Minibinder design against a BolA family transcriptional regulator

The target is a BolA family transcriptional regulator from Acetobacteraceae.

Target sequence: MNNNSTRADRIREILERELAPTHLEIHDDSARHAHHASAKALGQGGETHFNVAVTSARFDGLGRIARHRLVNTLLAPEFESGLHALSLVLEAEESV

Starting binder sequence: QMTEEEEAAALRKELIALVDRVVERARAGEGKALSEADRILLRNKRIQAAAGGGLDPEDLREFIELAREIGQ

This is the structural model for those sequences.
Amino acid sequence: MNNNSTRADRIREILERELAPTHLEIHDDSARHAHHASAKALGQGGETHFNVAVTSARFDGLGRIARHRLVNTLLAPEFESGLHALSLVLEAEESV
Amino acid sequence: QMTEEEEAAALRKELIALVDRVVERARAGEGKALSEADRILLRNKRIQAAAGGGLDPEDLREFIELAREIGQ
């Protein structure tokens, strides 16, 4: 992992590699929260709030909890380094 | 009557208390042992609740349901 990469870059790289998504949106929402969270985010400054939407066949056959387990495990290092809010939409590719 | 932020704050407190209870019971051997994936999920959600923002009540209710199921 590149120590100079942004959190968004790291999240995208991990999710693309591990889930091969057909749809991936990553929005750094930290600026919208900065006016209230500046003192609370002293150690990181930014990159603390993300909205992530993933569609992947890797979720096929997985219940809701299993999808959350998988993604939270993949992104655990980011929570350790300052990710404070992660909103997830995790969709399977199954259509029928 | 309760605003969305007031509801979220209450749910964050509920989630923290629930996660702590689930983890403590497992540590004390008084319930189901937690897998590594379960511990990571619960820890991630506790971090988010303690940070005090960024999740709406629907997200928080979902994580409370997940934590309850894990602690069952």

All structures and binding effects here are computed estimates that would take experiments to confirm.

The first trial puts glutamate in place of Asp38, serine in place of Arg43 and alanine in place of Leu55 in the binder, and is expected to weaken the complex. Asp38 and Arg43, on binder helix 2, form salt bridges with target Arg69 and Glu80 respectively, while loop residue Leu55 grazes target Leu86. The variant cannot be placed reliably, so disrupted charge pairing is only a possible cause. The starting design remains the parent, the best design so far and the base for the next trial.

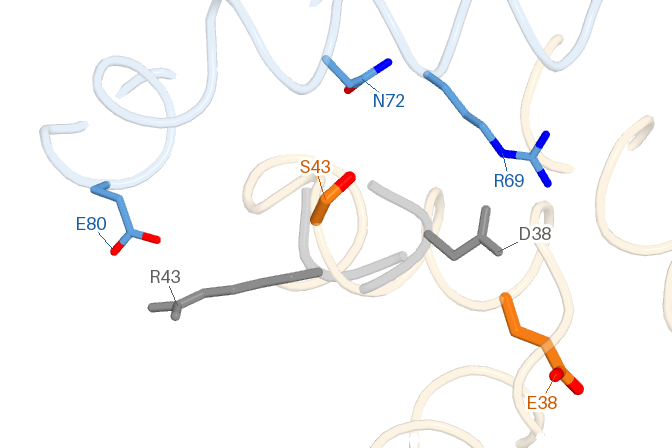
Serine in place of Arg43 and glutamate in place of Asp38, overlaid on the parent's pose, with old side chains gray, new ones orange and target Arg69, Asn72 and Glu80 blue. Here and below, any dashes link polar atoms that lie close in one sampled model; the text counts only contacts that most of the models share.

Should glutamine in place of Leu41 and tryptophan in place of Asn44 be adopted, the target is predicted to be held far more weakly. On the parent's helix 2, Leu41 rests against target His68 and Asn72, while Asn44 hydrogen-bonds to the backbone and side chain of target Asn72 and lies against Phe79. No dependable pose emerges, perhaps because one site turns polar and the other too bulky. Neither mutation is kept.

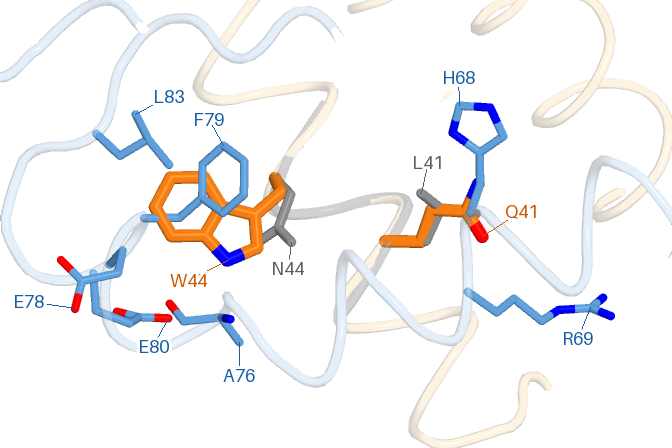
Tryptophan in place of Asn44 and glutamine in place of Leu41, overlaid on the parent's pose near target His68, Arg69 and Phe79.

Following a change to valine in place of Asp59 and lysine in place of Phe63, both on helix 3, the binder is predicted to bind far more tightly. The old residues only brush target Ser87 and His68, respectively. Val59 now packs against Ser87, Lys63 donates a hydrogen bond to the backbone of target Leu86, and the binder's Gly53 backbone bonds to target His49. Closer engagement of the target's strands probably explains the gain, though neither mutation can be credited alone. This variant becomes the parent.

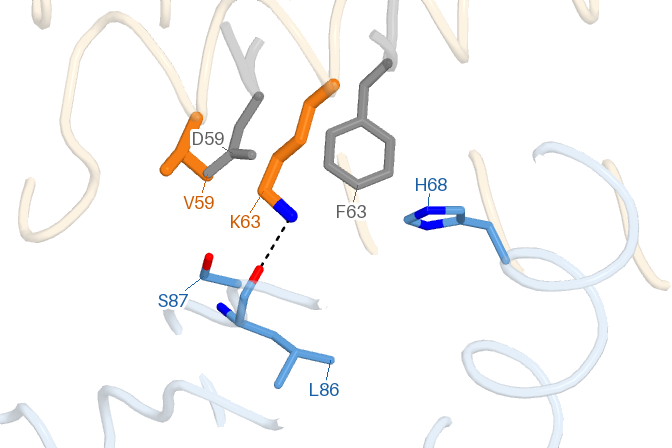
Lysine in place of Phe63 and valine in place of Asp59, with target His68, Leu86 and Ser87.

Lysine in place of Ala28, alanine in place of Gly31 and lysine in place of Arg39 are together expected to weaken the complex. None of these positions contacts the target consistently, before or after. Elsewhere, binder Glu65 gains a salt bridge with target Arg64, and binder Lys32 no longer sits near the like charge of target Arg69. Both shifts look favorable, so the contacts do not explain the result. The parent stays.

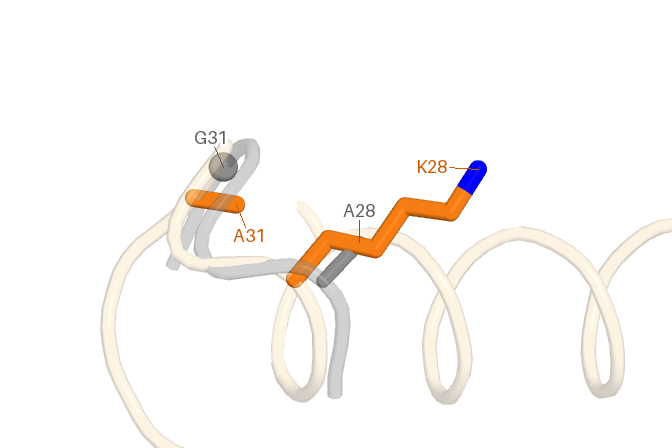
Lysine in place of Ala28 and alanine in place of Gly31, with no target residue near enough to draw.

Should isoleucine in place of Ala10, proline in place of Ala33 and isoleucine in place of Leu66 be adopted, the target is predicted to be held more tightly. Only position 66, on helix 3, keeps contact with the target, and its packing moves from Arg64 and His68 to Ile65 and His68. Binder Glu65 also pairs with target Arg64. The benefit could come from this repacking or from effects within the binder, such as proline stiffening a loop. All three mutations carry forward.

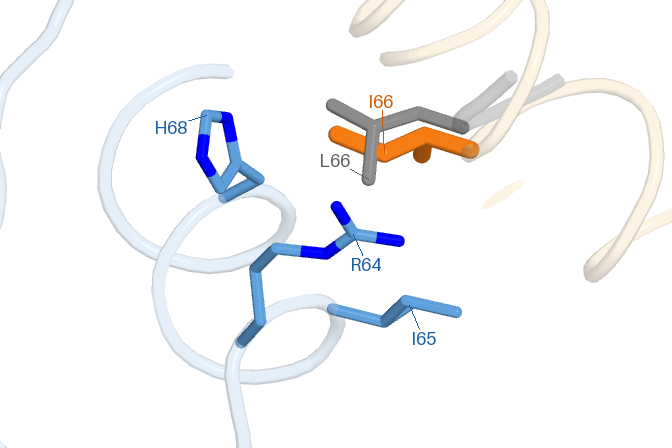
Isoleucine in place of Leu66, with target Arg64, Ile65 and His68.

With tyrosine in place of Lys45, the binder is expected to bind more tightly. The lysine, on helix 2, has no lasting target contact, whereas the tyrosine lightly touches target His68 and Asn72. Binder Ile70 also comes to rest on target Ile65. The ring may help the helices settle against the target, since its own contact is slight. Tyr45 joins the parent.

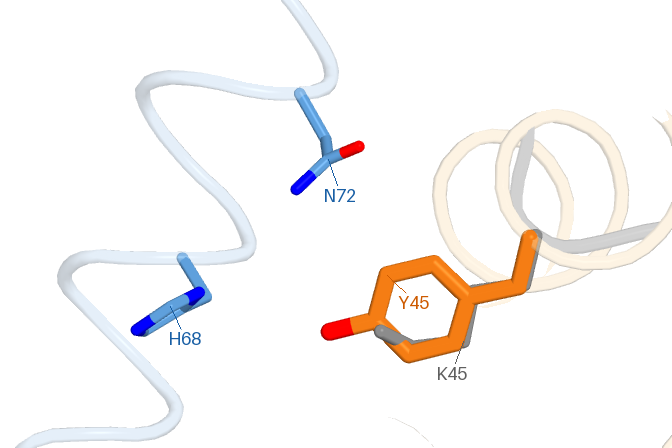
Tyrosine in place of Lys45, beside target His68 and Asn72.

Aspartate in place of Glu69 is expected to leave the complex about as stable. Both acids lie against target Ile65 from binder helix 3, which suggests that the extra reach of glutamate is unnecessary. The parent keeps Glu69.

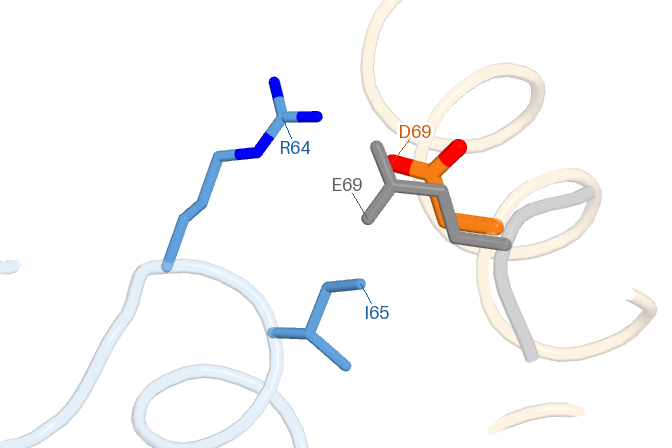
Aspartate in place of Glu69, near target Arg64 and Ile65.

Should lysine be adopted in place of both Ile47 and Glu62, a weaker hold on the target is predicted. Ile47, on helix 2, packs against target Phe79, while Lys47 only skims Phe79 and Glu80. On helix 3, Lys62 gives up the salt bridge that glutamate makes with target Arg64. Either the lost nonpolar packing or the reversed charge could be responsible, and both mutations are dropped.

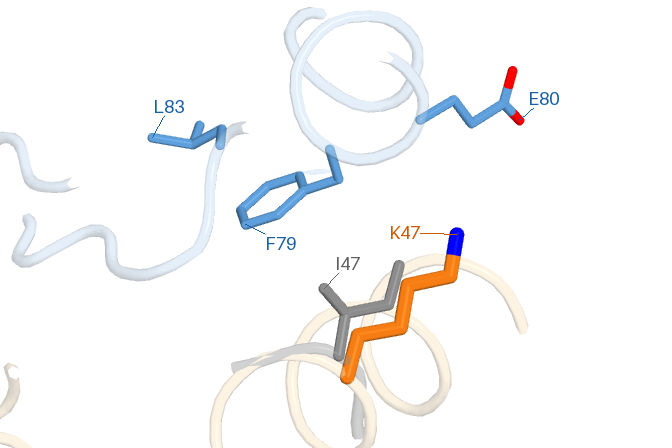
Lysine in place of Ile47, with target Phe79, Glu80 and Leu83.

Following a change to methionine in place of Asn44, histidine in place of Lys63 and methionine in place of Ile66, predicted binding is far weaker. Met44 packs against target Asn72, Ala76 and Phe79 but loses the hydrogen bonds to Asn72. His63 loses the bond to target Leu86, and binder Val59 leaves target Ser87. Met66 adds contact with target Arg64 and binder Tyr45 bonds to target His68, apparently without making up the difference. The parent stands.

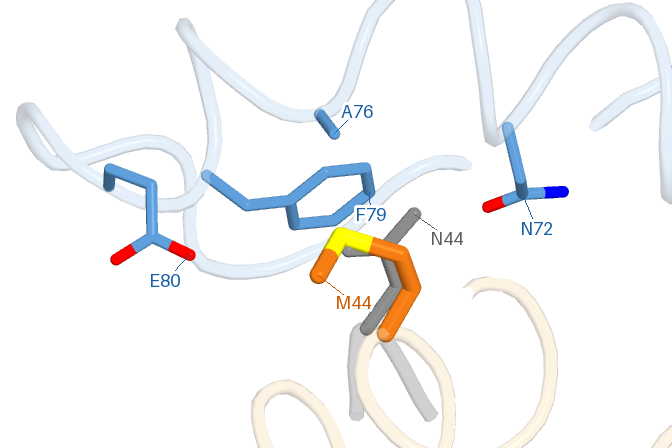
Methionine in place of Asn44, with target Asn72, Ala76, Phe79 and Glu80.

Phenylalanine in place of Leu41, lysine in place of Glu65 and aspartate in place of Glu69 are expected to weaken the complex greatly. In the parent, Leu41 fits against target His68, Arg69 and Asn72, and Glu65 pairs with target Arg64. The variant's placement is uncertain. Since Asp69 is tolerated alone, crowding by the ring or repulsion between lysine and Arg64 is the likelier cause. The variant is set aside.

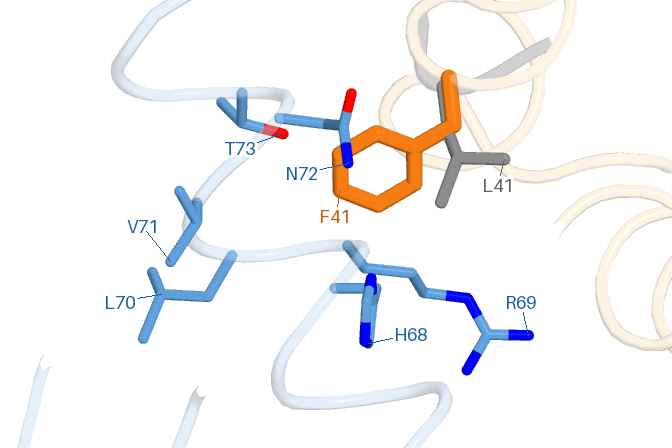
Phenylalanine in place of Leu41, overlaid on the parent's pose near target His68, Arg69 and Asn72.

Should methionine in place of Asn44 be adopted alone, the target is predicted to be held far more weakly. Methionine still meets target Phe79, but the hydrogen bonds to target Asn72 disappear, and binder Ile47 loses its packing on Phe79. This trial isolates position 44 and suggests that a nonpolar chain cannot stand in for the bonding of its amide. Asn44 stays.

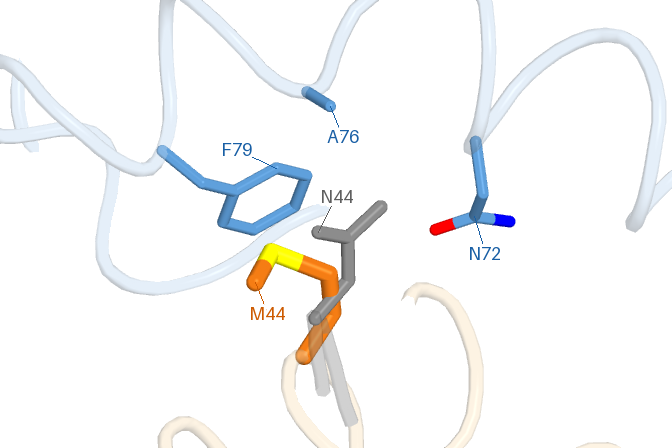
Methionine in place of Asn44, beside target Asn72, Ala76 and Phe79.

With arginine in place of Asp38, isoleucine in place of Gln48 and valine in place of Ile70, the binder is expected to bind much less tightly. Arg38 sets a positive charge beside target Arg69, where there was a salt bridge. Ile48, on helix 2, retains contact with target Phe79 but loses His84, Ala85 and glutamine's hydrogen bond to the Leu86 backbone. The shorter Val70 scarcely reaches target Ile65. Each loss may contribute, and none of the mutations is kept.

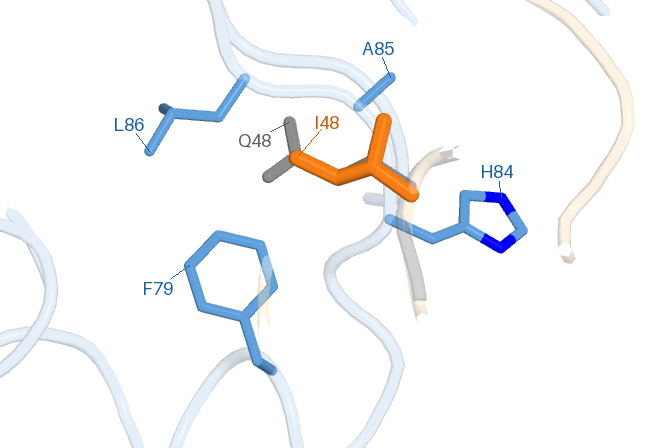
Isoleucine in place of Gln48, with target Phe79, His84, Ala85 and Leu86.

Histidine in place of Gly54 is expected to leave the strength of the complex essentially unchanged. The loop glycine brushes target His33, His49 and Ala85, while histidine packs against His33 and bonds to His49 through its own backbone. The added contact brings no evident benefit, possibly because giving up glycine's flexibility has a cost. The parent keeps Gly54.

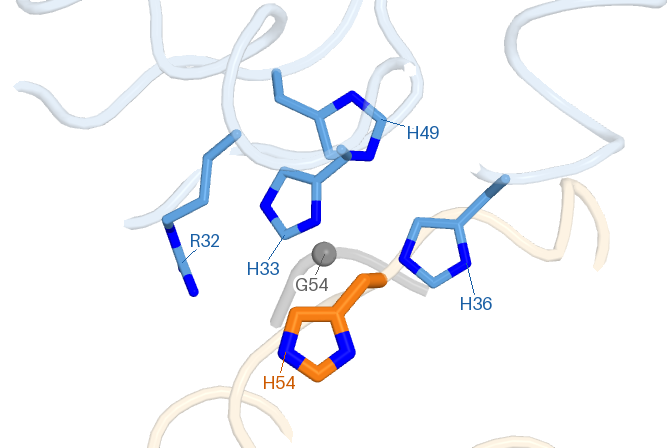
Histidine in place of Gly54, with target Arg32, His33, His36 and His49.

Should phenylalanine in place of Asn44, glutamate in place of Tyr45 and threonine in place of Gly53 be adopted, a far weaker hold is predicted. Phe44 lies on target Ala76 and Phe79 without bonding to Asn72. Glu45 loses tyrosine's light contacts, and Thr53 grazes target His49 but no longer Ala85. Binder Ile40 and Ile47 also lose their packing on target Thr73 and Phe79, suggesting that helix 2 sits less snugly. The parent is retained.

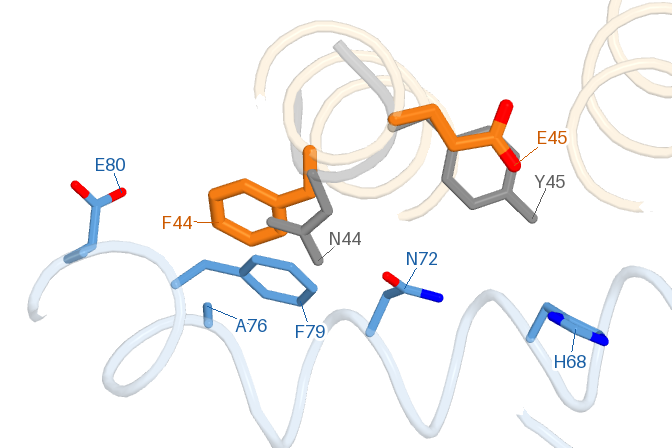
Phenylalanine in place of Asn44 and glutamate in place of Tyr45, near target His68, Asn72, Ala76 and Phe79.

Following a change to lysine in place of Leu41 and glutamate in place of Gln48, the binder is predicted to bind far less tightly. There is no trustworthy pose from which to read new contacts. Lysine would bring positive charge to where leucine packs against target Arg69, and glutamate lacks the amide donor with which glutamine may bond to the target's Leu86 backbone. Both mutations are discarded.

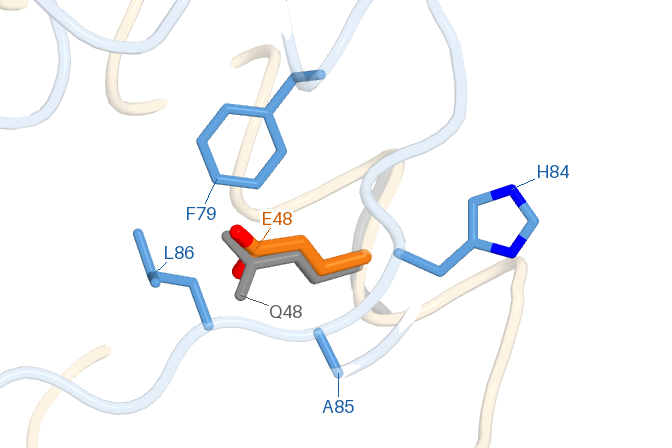
Glutamate in place of Gln48, overlaid on the parent's pose near target Phe79, His84, Ala85 and Leu86.

Asparagine in place of Gln1, histidine in place of Lys63 and leucine in place of Ile66 are expected to leave the complex about as strong. Position 1 has no stable target contact either way. His63 only brushes target Leu86, Leu66 adds target Arg64 to its contacts with Ile65 and His68, and binder Glu69 leaves target Ile65. Unless these effects cancel, neither the Lys63 hydrogen bond nor isoleucine at 66 appears essential. The parent stays.

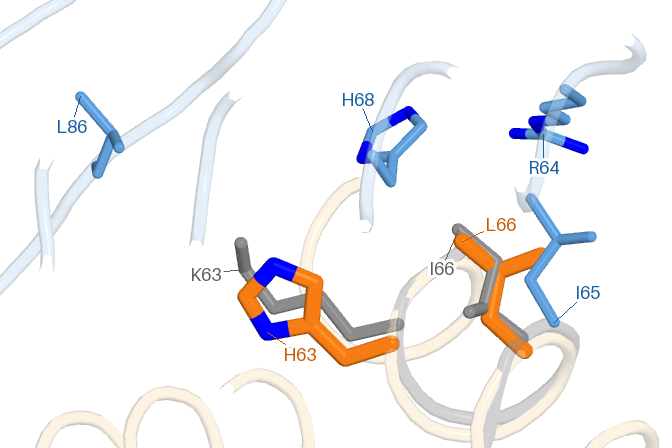
Leucine in place of Ile66 and histidine in place of Lys63, with target Arg64, Ile65, His68 and Leu86.

Should serine in place of Ala51 and leucine in place of Glu69 be adopted, the target is predicted to be held about equally tightly. Position 51, on helix 2, still meets target His84, and position 69 still meets target Ile65. Both contacts seem tolerant of a change in polarity. Neither mutation carries forward.

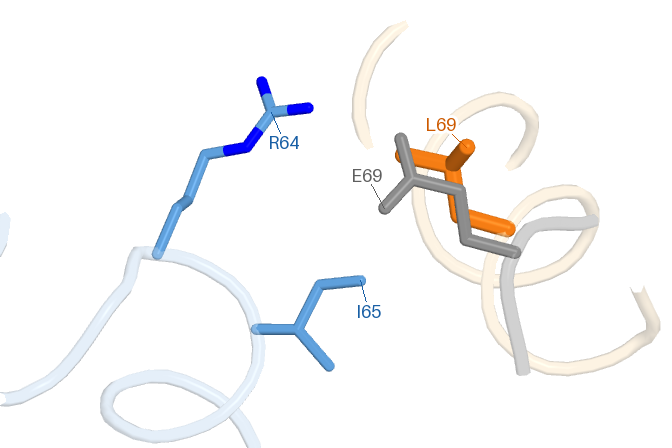
Leucine in place of Glu69, near target Arg64 and Ile65.

With glycine in place of Asp56 and aspartate in place of Glu65, the binder is expected to bind about as tightly as the parent. The loop loses a faint contact with target Arg32, and the shorter Asp65 no longer bridges to target Arg64. That bridge seems dispensable, perhaps because binder Glu62 pairs with the same arginine. The parent is unchanged.

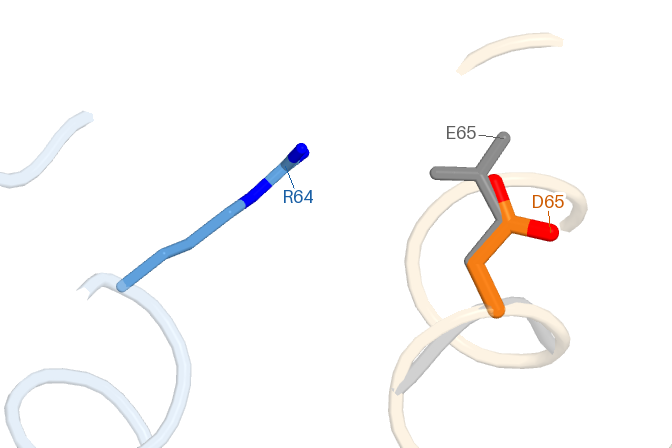
Aspartate in place of Glu65, with target Arg64.

Glutamine in place of Asn44, glutamate in place of Arg61 and isoleucine in place of Glu62 are expected to weaken the complex greatly. Gln44 touches target Phe79 but makes no hydrogen bond to Asn72, despite retaining an amide. Ile62 trades the salt bridge with target Arg64 for packing on His68, and position 61 stays out of contact. The pose shifts, and binder Ala37, Ile40 and Leu41 lose their packing on target Arg69, Thr73 and His68, respectively. Glutamine may be too long for this site, though the other mutations could contribute. None is kept.

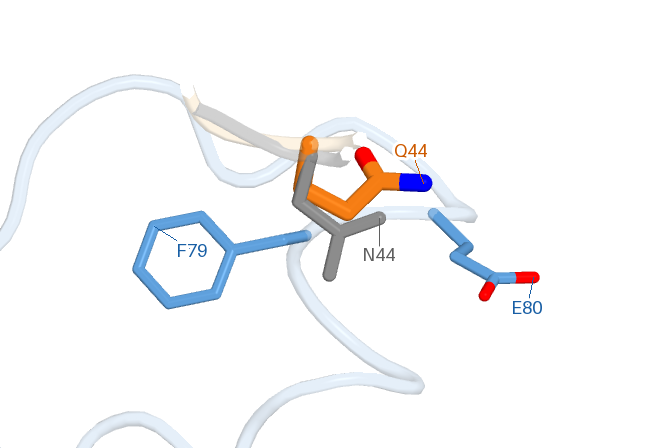
Glutamine in place of Asn44 near target Phe79 and Glu80, with the parent overlaid on the new pose.

The best design overall is the parent formed when tyrosine takes the place of Lys45, which also carries Ile10, Pro33, Val59, Lys63 and Ile66. It is predicted to bind far more tightly than the starting design, and its interface is modelled with confidence.

Final binder sequence: QMTEEEEAAILRKELIALVDRVVERARAGEGKPLSEADRILLRNYRIQAAAGGGLDPEVLREKIEIAREIGQ

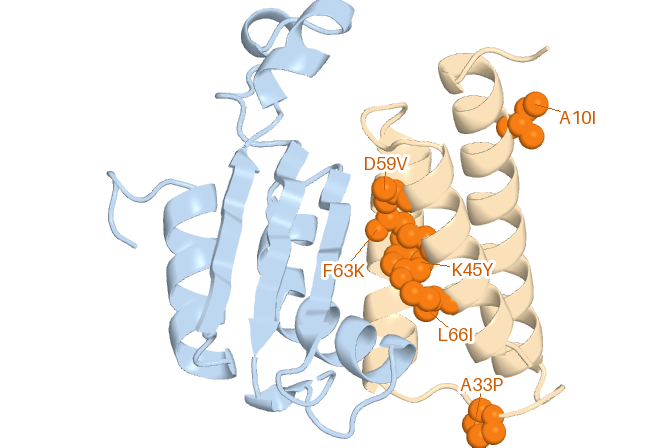
The final complex, with the target pale blue, the binder pale orange and side chains that differ from the start as orange spheres.

The predictions favor a binder whose helix 2 presents Asn44 to target Asn72. Every variant that replaces this short amide fares far worse, including methionine alone. They also favor leucine at 41 against target His68, Arg69 and Asn72, glutamine at 48 for the target's Leu86 backbone, and isoleucine at 47 on target Phe79. Binder Asp38, Arg43 and Glu62 supply opposite charges for target Arg69, Glu80 and Arg64. Apart from Asn44, the evidence for these positions comes from combined mutations.

Around this core, the predictions favor tyrosine at 45, valine at 59 together with lysine at 63 along the target's Leu86 and Ser87, and aliphatic side chains at 66 and 70 against target Ile65. Binder positions 51, 54, 56, 65 and 69 tolerate some change without gain. The mutations to avoid are larger or nonpolar residues at 44, polar or aromatic residues at 41, loss of the amide at 48, and positive charges facing target Arg64 or Arg69.